Student: The target is a bacteriocin immunity protein from Pediococcus, or possibly one domain of it. Proteins of this kind protect bacteria from their own antimicrobial peptides.

The target sequence is: MNKKYQELYNLISKASTDSEVMSLPKVQKALSKATEQLKAGEDYTKIAVGISQVISDSYLANRRTTQSLQAVFKYVKPDADPEKLDSKTKREMGIVTGYIRPPLNKDNPFN

The starting design, a 64-residue minibinder, is: MLTRAEVEELVRLFEEIAENGGRFSPEEYYIFLNYVFHLEEEPASPEEQARGRRLLRRLRRRAQ

The two are predicted to dock like this:
Amino acid sequence: MNKKYQELYNLISKASTDSEVMSLPKVQKALSKATEQLKAGEDYTKIAVGISQVISDSYLANRRTTQSLQAVFKYVKPDADPEKLDSKTKREMGIVTGYIRPPLNKDNPFN
Amino acid sequence: MLTRAEVEELVRLFEEIAENGGRFSPEEYYIFLNYVFHLEEEPASPEEQARGRRLLRRLRRRAQ
């Protein structure tokens, strides 16, 4: 069993039970998807990049993060650099096809 | 290495552009999150510092 898969699985499981994360439906959906991808033995780098993007979107939307999500990002950071992905992996993830629009914060004082 | 003030400016510009409906590449998200999560245990390599400084210059132009 690959140590990276097992440890990431443990971190994702912990984050999925975090009450603050439970109130974030997009994050919950992404963590659930990552769990299934780990169980299926999908490419680790693909999983890591996907999670890091979702965590970034959550921070921008909420202007804060949780310790559990920080732990996940810190663990995957060495493998989540999109610049270090090969062209095939980038195409499979849609990374080369566009930018990801961050959600607007509903509590923006200028709206 | 970006100064503390430059990191704070990077975060502010990223948030301001996002509030105006701006879009970012996956690389831009990755660089941003590295600074937001305060990863003191692993100092930025010269390559990472260059990427951060280039992003800061790019965002400064986008915010004008």

Where does it sit?

Tutor: On a mostly helical surface. The target offers hydrophobic I55, Y59, L60, F73 and P82, polar Q53 and S56, and charged D57, R63, K77, D81 and E83. The binder lays its second helix across this site, flanked by its first and third. All structures and outcomes here come from models, and none has been checked by experiment.

Student: What does E15F do in the binder's first helix?

Tutor: Predicted binding is about the same. The glutamate forms a salt bridge with target R63, while phenylalanine packs against target Y59, L60 and R63. Binder N34 also loses contact with target F73. Gains and losses seem to cancel, so the starting design remains the running best.

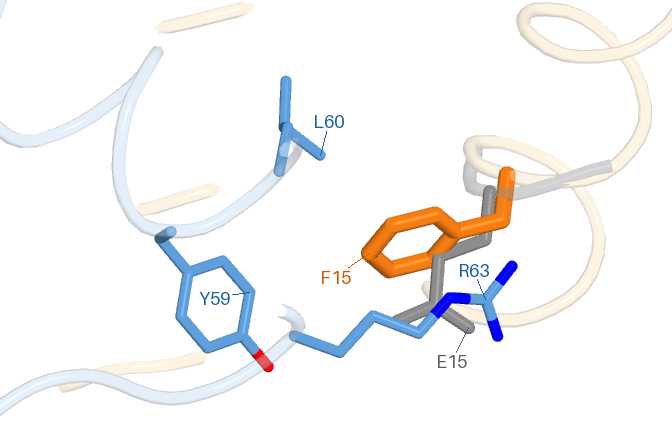
E15F near target Y59, L60 and R63, with the old side chain gray, the new one orange and target residues blue. Each close-up shows one of several predicted models, with close polar atoms joined by dashes; the text counts only contacts that most of the models share.

Student: And P26Y, in the second helix?

Tutor: That variant is predicted to bind worse. The proline rests against target P82, and with tyrosine there is no reliable pose. The large ring may not fit.

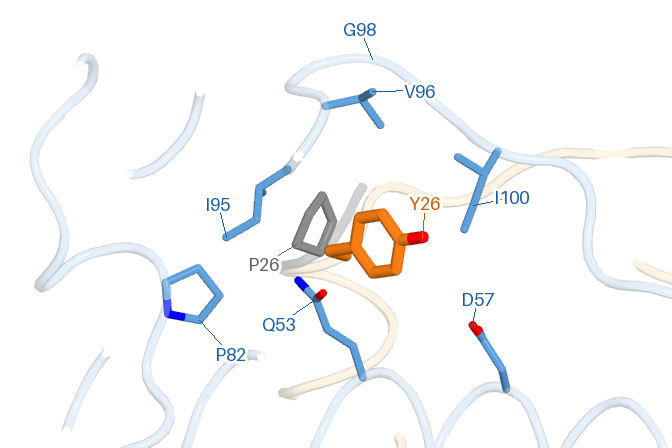
P26Y with target Q53, D57, P82 and nearby residues.

Student: What about E15S?

Tutor: It makes little difference to predicted binding. Serine gives up the salt bridge to target R63 and only grazes target L60, while binder V11 picks up target Y59. That bridge appears dispensable, but the running best stays.

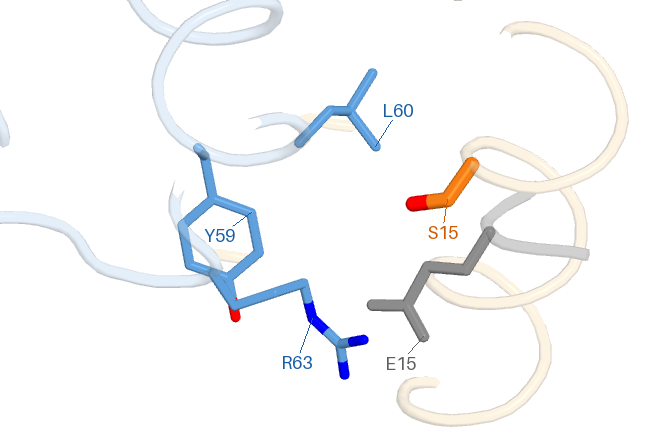
E15S with target Y59, L60 and R63.

Student: How does P26I fare?

Tutor: It is predicted to impair binding. The placement becomes uncertain, as with tyrosine. A branched hydrophobic side chain may also be too bulky for proline's spot against target P82.

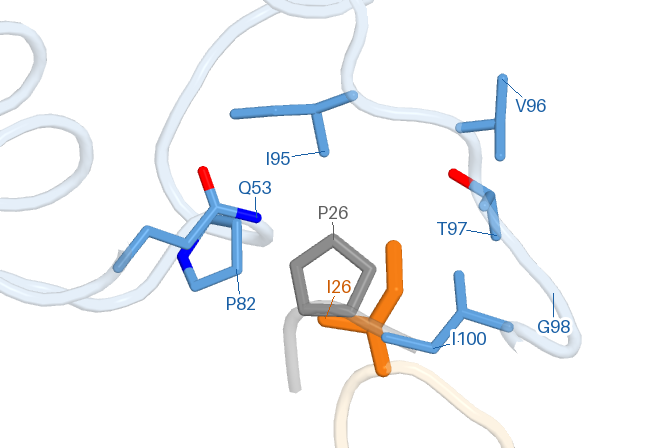
P26I with target Q53, P82, I95 and nearby residues.

Student: What happens with Y29M, in the same helix?

Tutor: This variant is predicted to bind better and becomes the running best. Tyrosine packs on target S56 and I100 and hydrogen-bonds to D57; methionine lies against S56 and L60. The pose shifts, bringing binder L39 onto target K74, while binder E15 loses its salt bridge and binder F32 leaves target L60. A slimmer, flexible side chain may let the helix settle more comfortably.

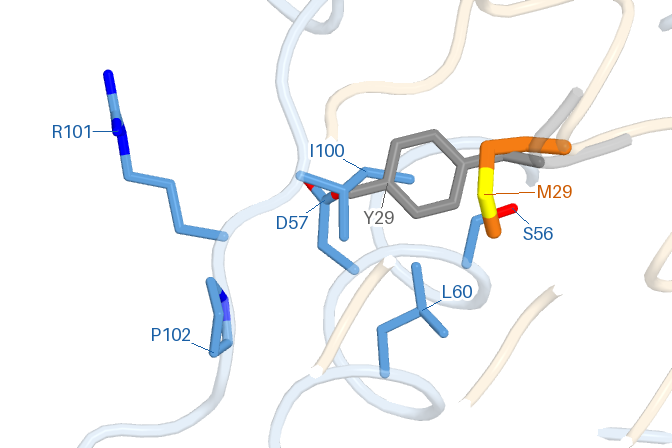
Y29M with target S56, D57, L60, I100 and nearby residues.

Student: With M29 in place, what does E27K do?

Tutor: It is predicted to impair binding severely. Binder E27 lies against target E83, so a positive charge might seem a natural partner, yet the variant has no dependable pose. The contacts don't explain this result.

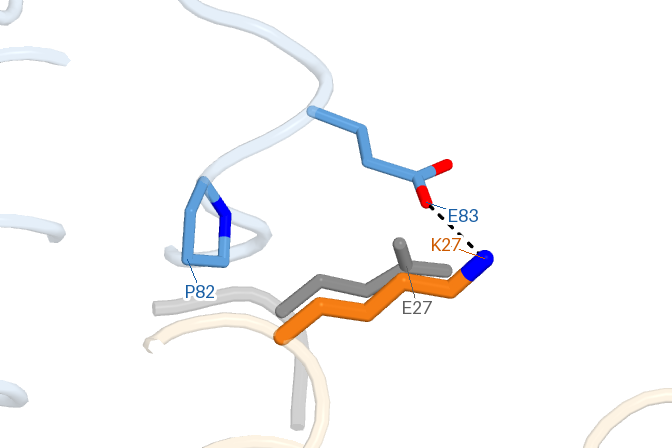
E27K with target P82 and E83.

Student: And L33H, midway along the second helix?

Tutor: The variant is predicted to bind far worse. Leucine nestles among target S56, Y59 and F73, and with histidine the binder cannot be placed with confidence. A polar ring is probably a poor match for this largely hydrophobic patch.

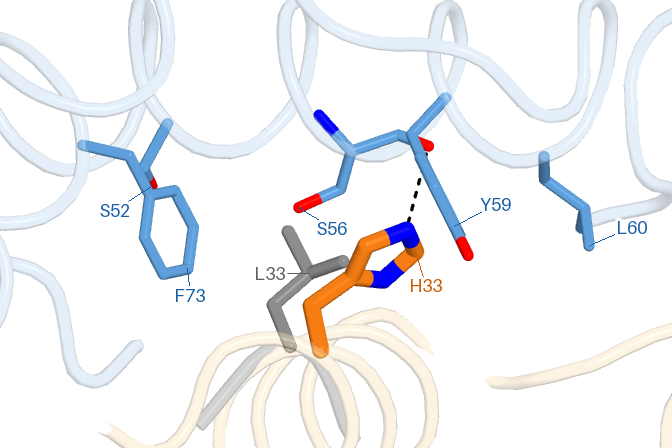
L33H with target S52, S56, Y59, L60 and F73.

Student: What about E41V, in the loop after that helix?

Tutor: It is predicted to bind worse, and its pose is uncertain. The glutamate only brushes target K74, so direct contact explains little. Valine might remove a longer-range attraction to that lysine or alter the loop's shape.

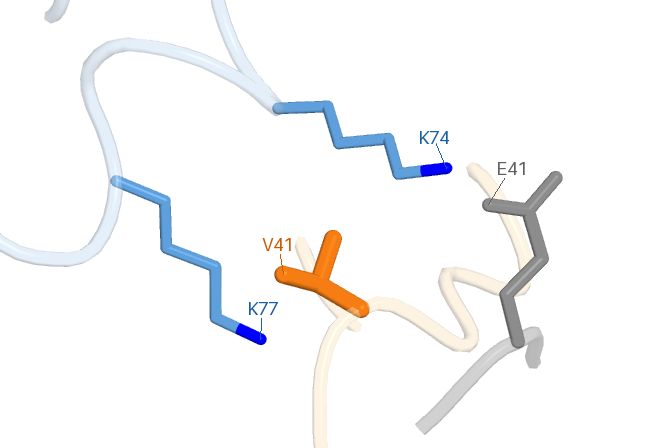
E41V, laid onto the earlier design's pose, with target K74 and K77.

Student: How does Y30K fare, in the second helix?

Tutor: This mutation is predicted to impair binding greatly. Tyrosine packs against target K77, A80, D81 and P82 and hydrogen-bonds to the backbone of K77. Lysine yields no reliable pose, presumably because a thin, charged chain cannot replace both the broad ring and its hydroxyl.

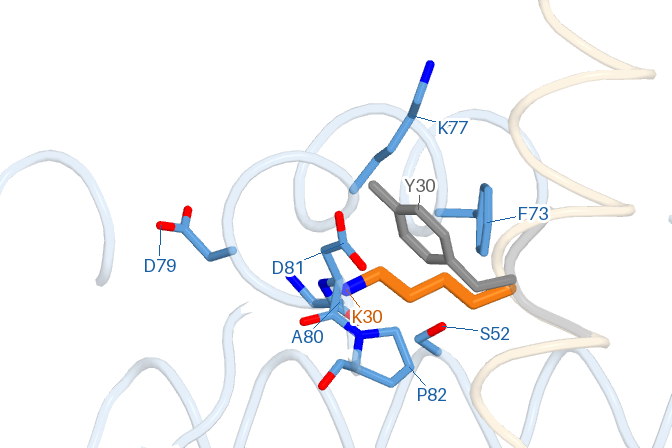
Y30K, laid onto the earlier design's pose, with target K77, A80, D81, P82 and nearby residues.

Student: And P26K?

Tutor: It is predicted to bind much worse. Proline now touches target P82 and G98, and lysine leaves the placement in doubt. Like tyrosine and isoleucine, it may need more room than there is, and its charge could add to the cost.

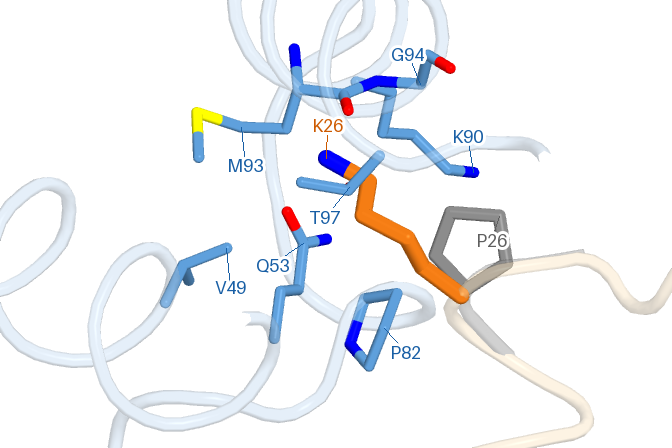
P26K, laid onto the earlier design's pose, with target Q53, P82, K90 and nearby residues.

Student: What does F37A do, further along that helix?

Tutor: That variant is predicted to bind far worse. The phenylalanine reaches target I55, T65, Q70 and F73. With alanine no clear pose emerges, and a lone methyl group would likely leave that space unfilled.

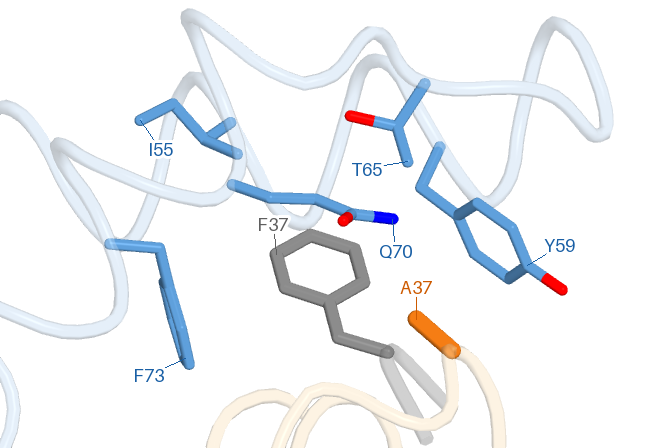
F37A with target I55, Y59, T65, Q70 and F73.

Student: What about N20Y, in the first helix?

Tutor: Predicted binding is essentially unchanged. Neither side chain keeps a lasting contact with the target. The pose shifts, adding a backbone hydrogen bond between binder E15 and target R63 and returning binder F32 to target L60, but with no net benefit. The running best still carries only Y29M.

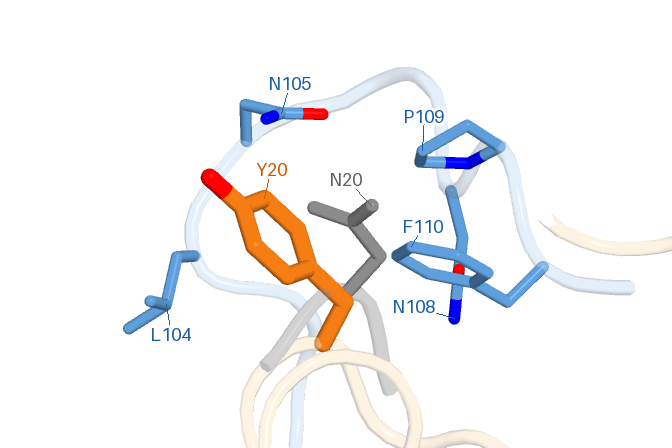
N20Y with target L104, N105, N108, P109 and F110.

Student: What happens when E15F is made on that background?

Tutor: Here it is predicted to improve binding, and E15F/Y29M becomes the running best. The glutamate only skims target Y59 and R63, whereas phenylalanine packs on both and on L60. Binder A18 gains target L60 and binder M29 gains target D57, although binder L39 and R51 lose some packing. With the E15 salt bridge already gone, the ring probably has less to pay for than before.

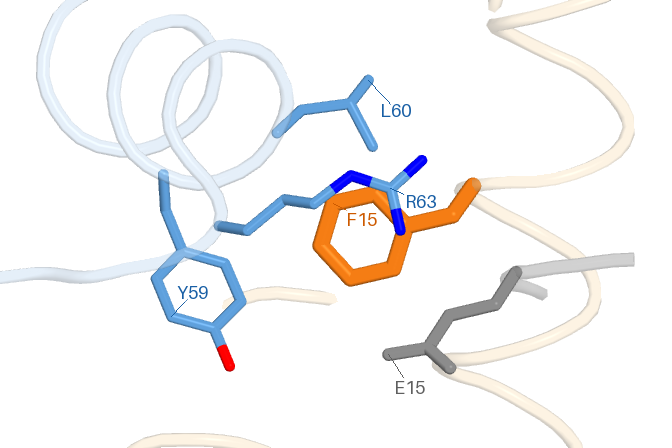
E15F with target Y59, L60 and R63.

Student: And P26G?

Tutor: Binding is predicted to stay about level, so proline is kept. Glycine gives up packing on target P82 and I95, retains a backbone hydrogen bond to Q53, and adds one between its backbone and that of target V96. Binder S25 also reaches V96, while binder E27 loses a salt bridge to target K90. Taken with the three larger replacements, this suggests position 26 needs to be small.

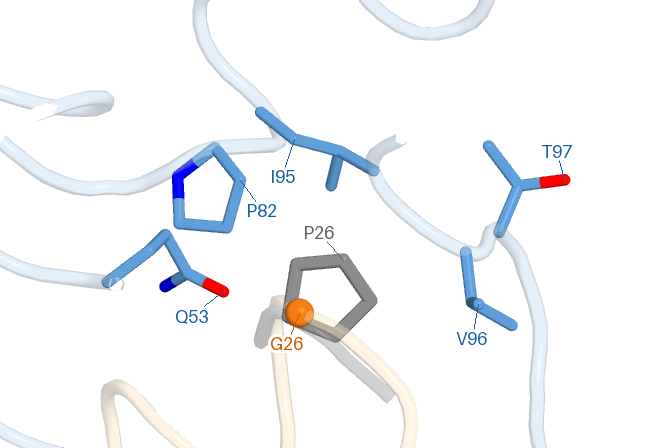
P26G with target Q53, P82, I95, V96 and T97.

Student: What does R51Q do, in the third helix?

Tutor: It is predicted to impair binding sharply. Arginine forms a salt bridge with target D81, and glutamine gives no trustworthy pose. A shorter, neutral side chain can offer hydrogen bonds, but this acidic spot seems to call for a positive charge.

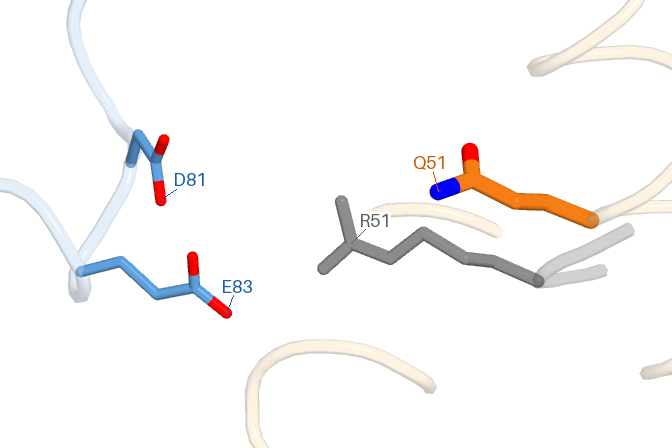
R51Q with target D81 and E83.

Student: How about R51Y?

Tutor: This variant too is predicted to bind far worse, with an uncertain pose. Tyrosine has bulk and a hydroxyl but cannot form the salt bridge to target D81. Both replacements remove the charge, which makes that the likely cause.

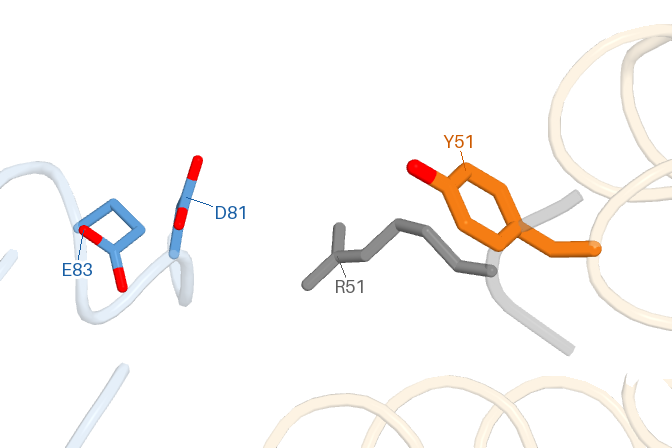
R51Y with target D81 and E83.

Student: And F15R?

Tutor: It is predicted to bind much worse. Of phenylalanine's partners, target Y59, L60 and R63, arginine keeps only R63, putting two positive charges together. Binder L33 also leaves target Y59, though binder M29 gains target I100. Since serine is tolerated here in the starting design, repulsion probably adds to the lost packing.

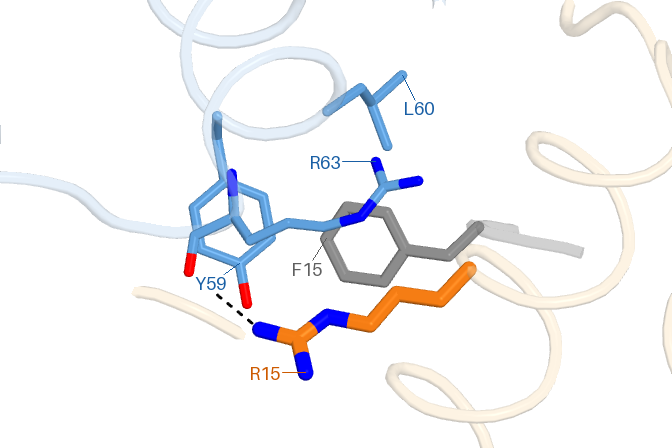
F15R with target Y59, L60 and R63.

Student: What does M29H do?

Tutor: It is predicted to improve binding greatly and becomes the running best. Methionine packs on target S56, D57 and L60; histidine packs on Q53 and S56 and hydrogen-bonds to S56. The pose shifts, so binder F32 meets target L60 and binder L33 meets target S52, while binder P26 and E27 lose some contacts. A compact polar ring seems to suit these polar neighbors better than methionine or the larger tyrosine, though the shift may contribute too.

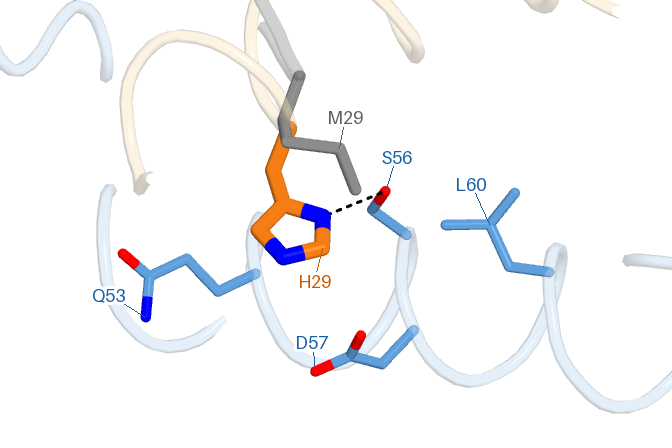
M29H with target Q53, S56, D57 and L60.

Student: Which design is best overall?

Tutor: The one carrying E15F/Y29H. It is predicted to bind far better than the start, with a confidently modelled interface.

Its sequence is: MLTRAEVEELVRLFFEIAENGGRFSPEEHYIFLNYVFHLEEEPASPEEQARGRRLLRRLRRRAQ

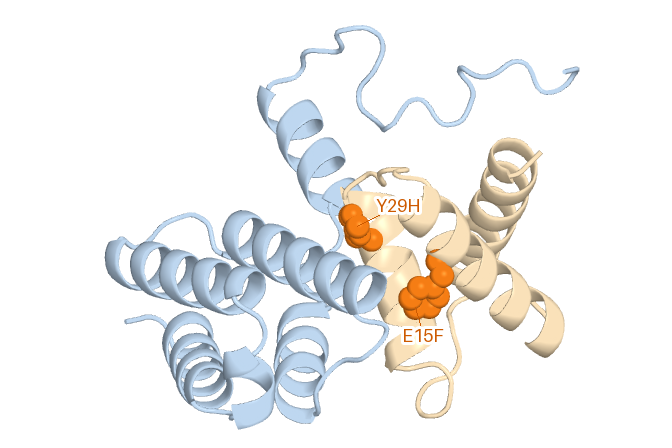
The whole final complex, with the target pale blue, the binder pale orange and side chains that differ from the start as orange spheres.

Student: So what does this target want from a binder?

Tutor: The predictions favor a second helix with hydrophobic L33 and F37 against target I55 and F73, and Y30 supplying a ring and a hydrogen bond at target K77. They favor a compact polar ring at binder position 29, bonding to target S56, and a positive charge at position 51, facing target D81. Phenylalanine at position 15 helps cover target Y59 and L60, though its benefit depends on the rest of the design. Binder F14, F32 and V36 line that same patch, but no variant probes them.

The predictions disfavor anything larger than proline at binder position 26, arginine at 15 beside target R63, histidine at 33, lysine at 30, alanine at 37 and neutral residues at 51. They also favor keeping binder E27 and E41 over lysine and valine respectively, for reasons the contacts leave unclear.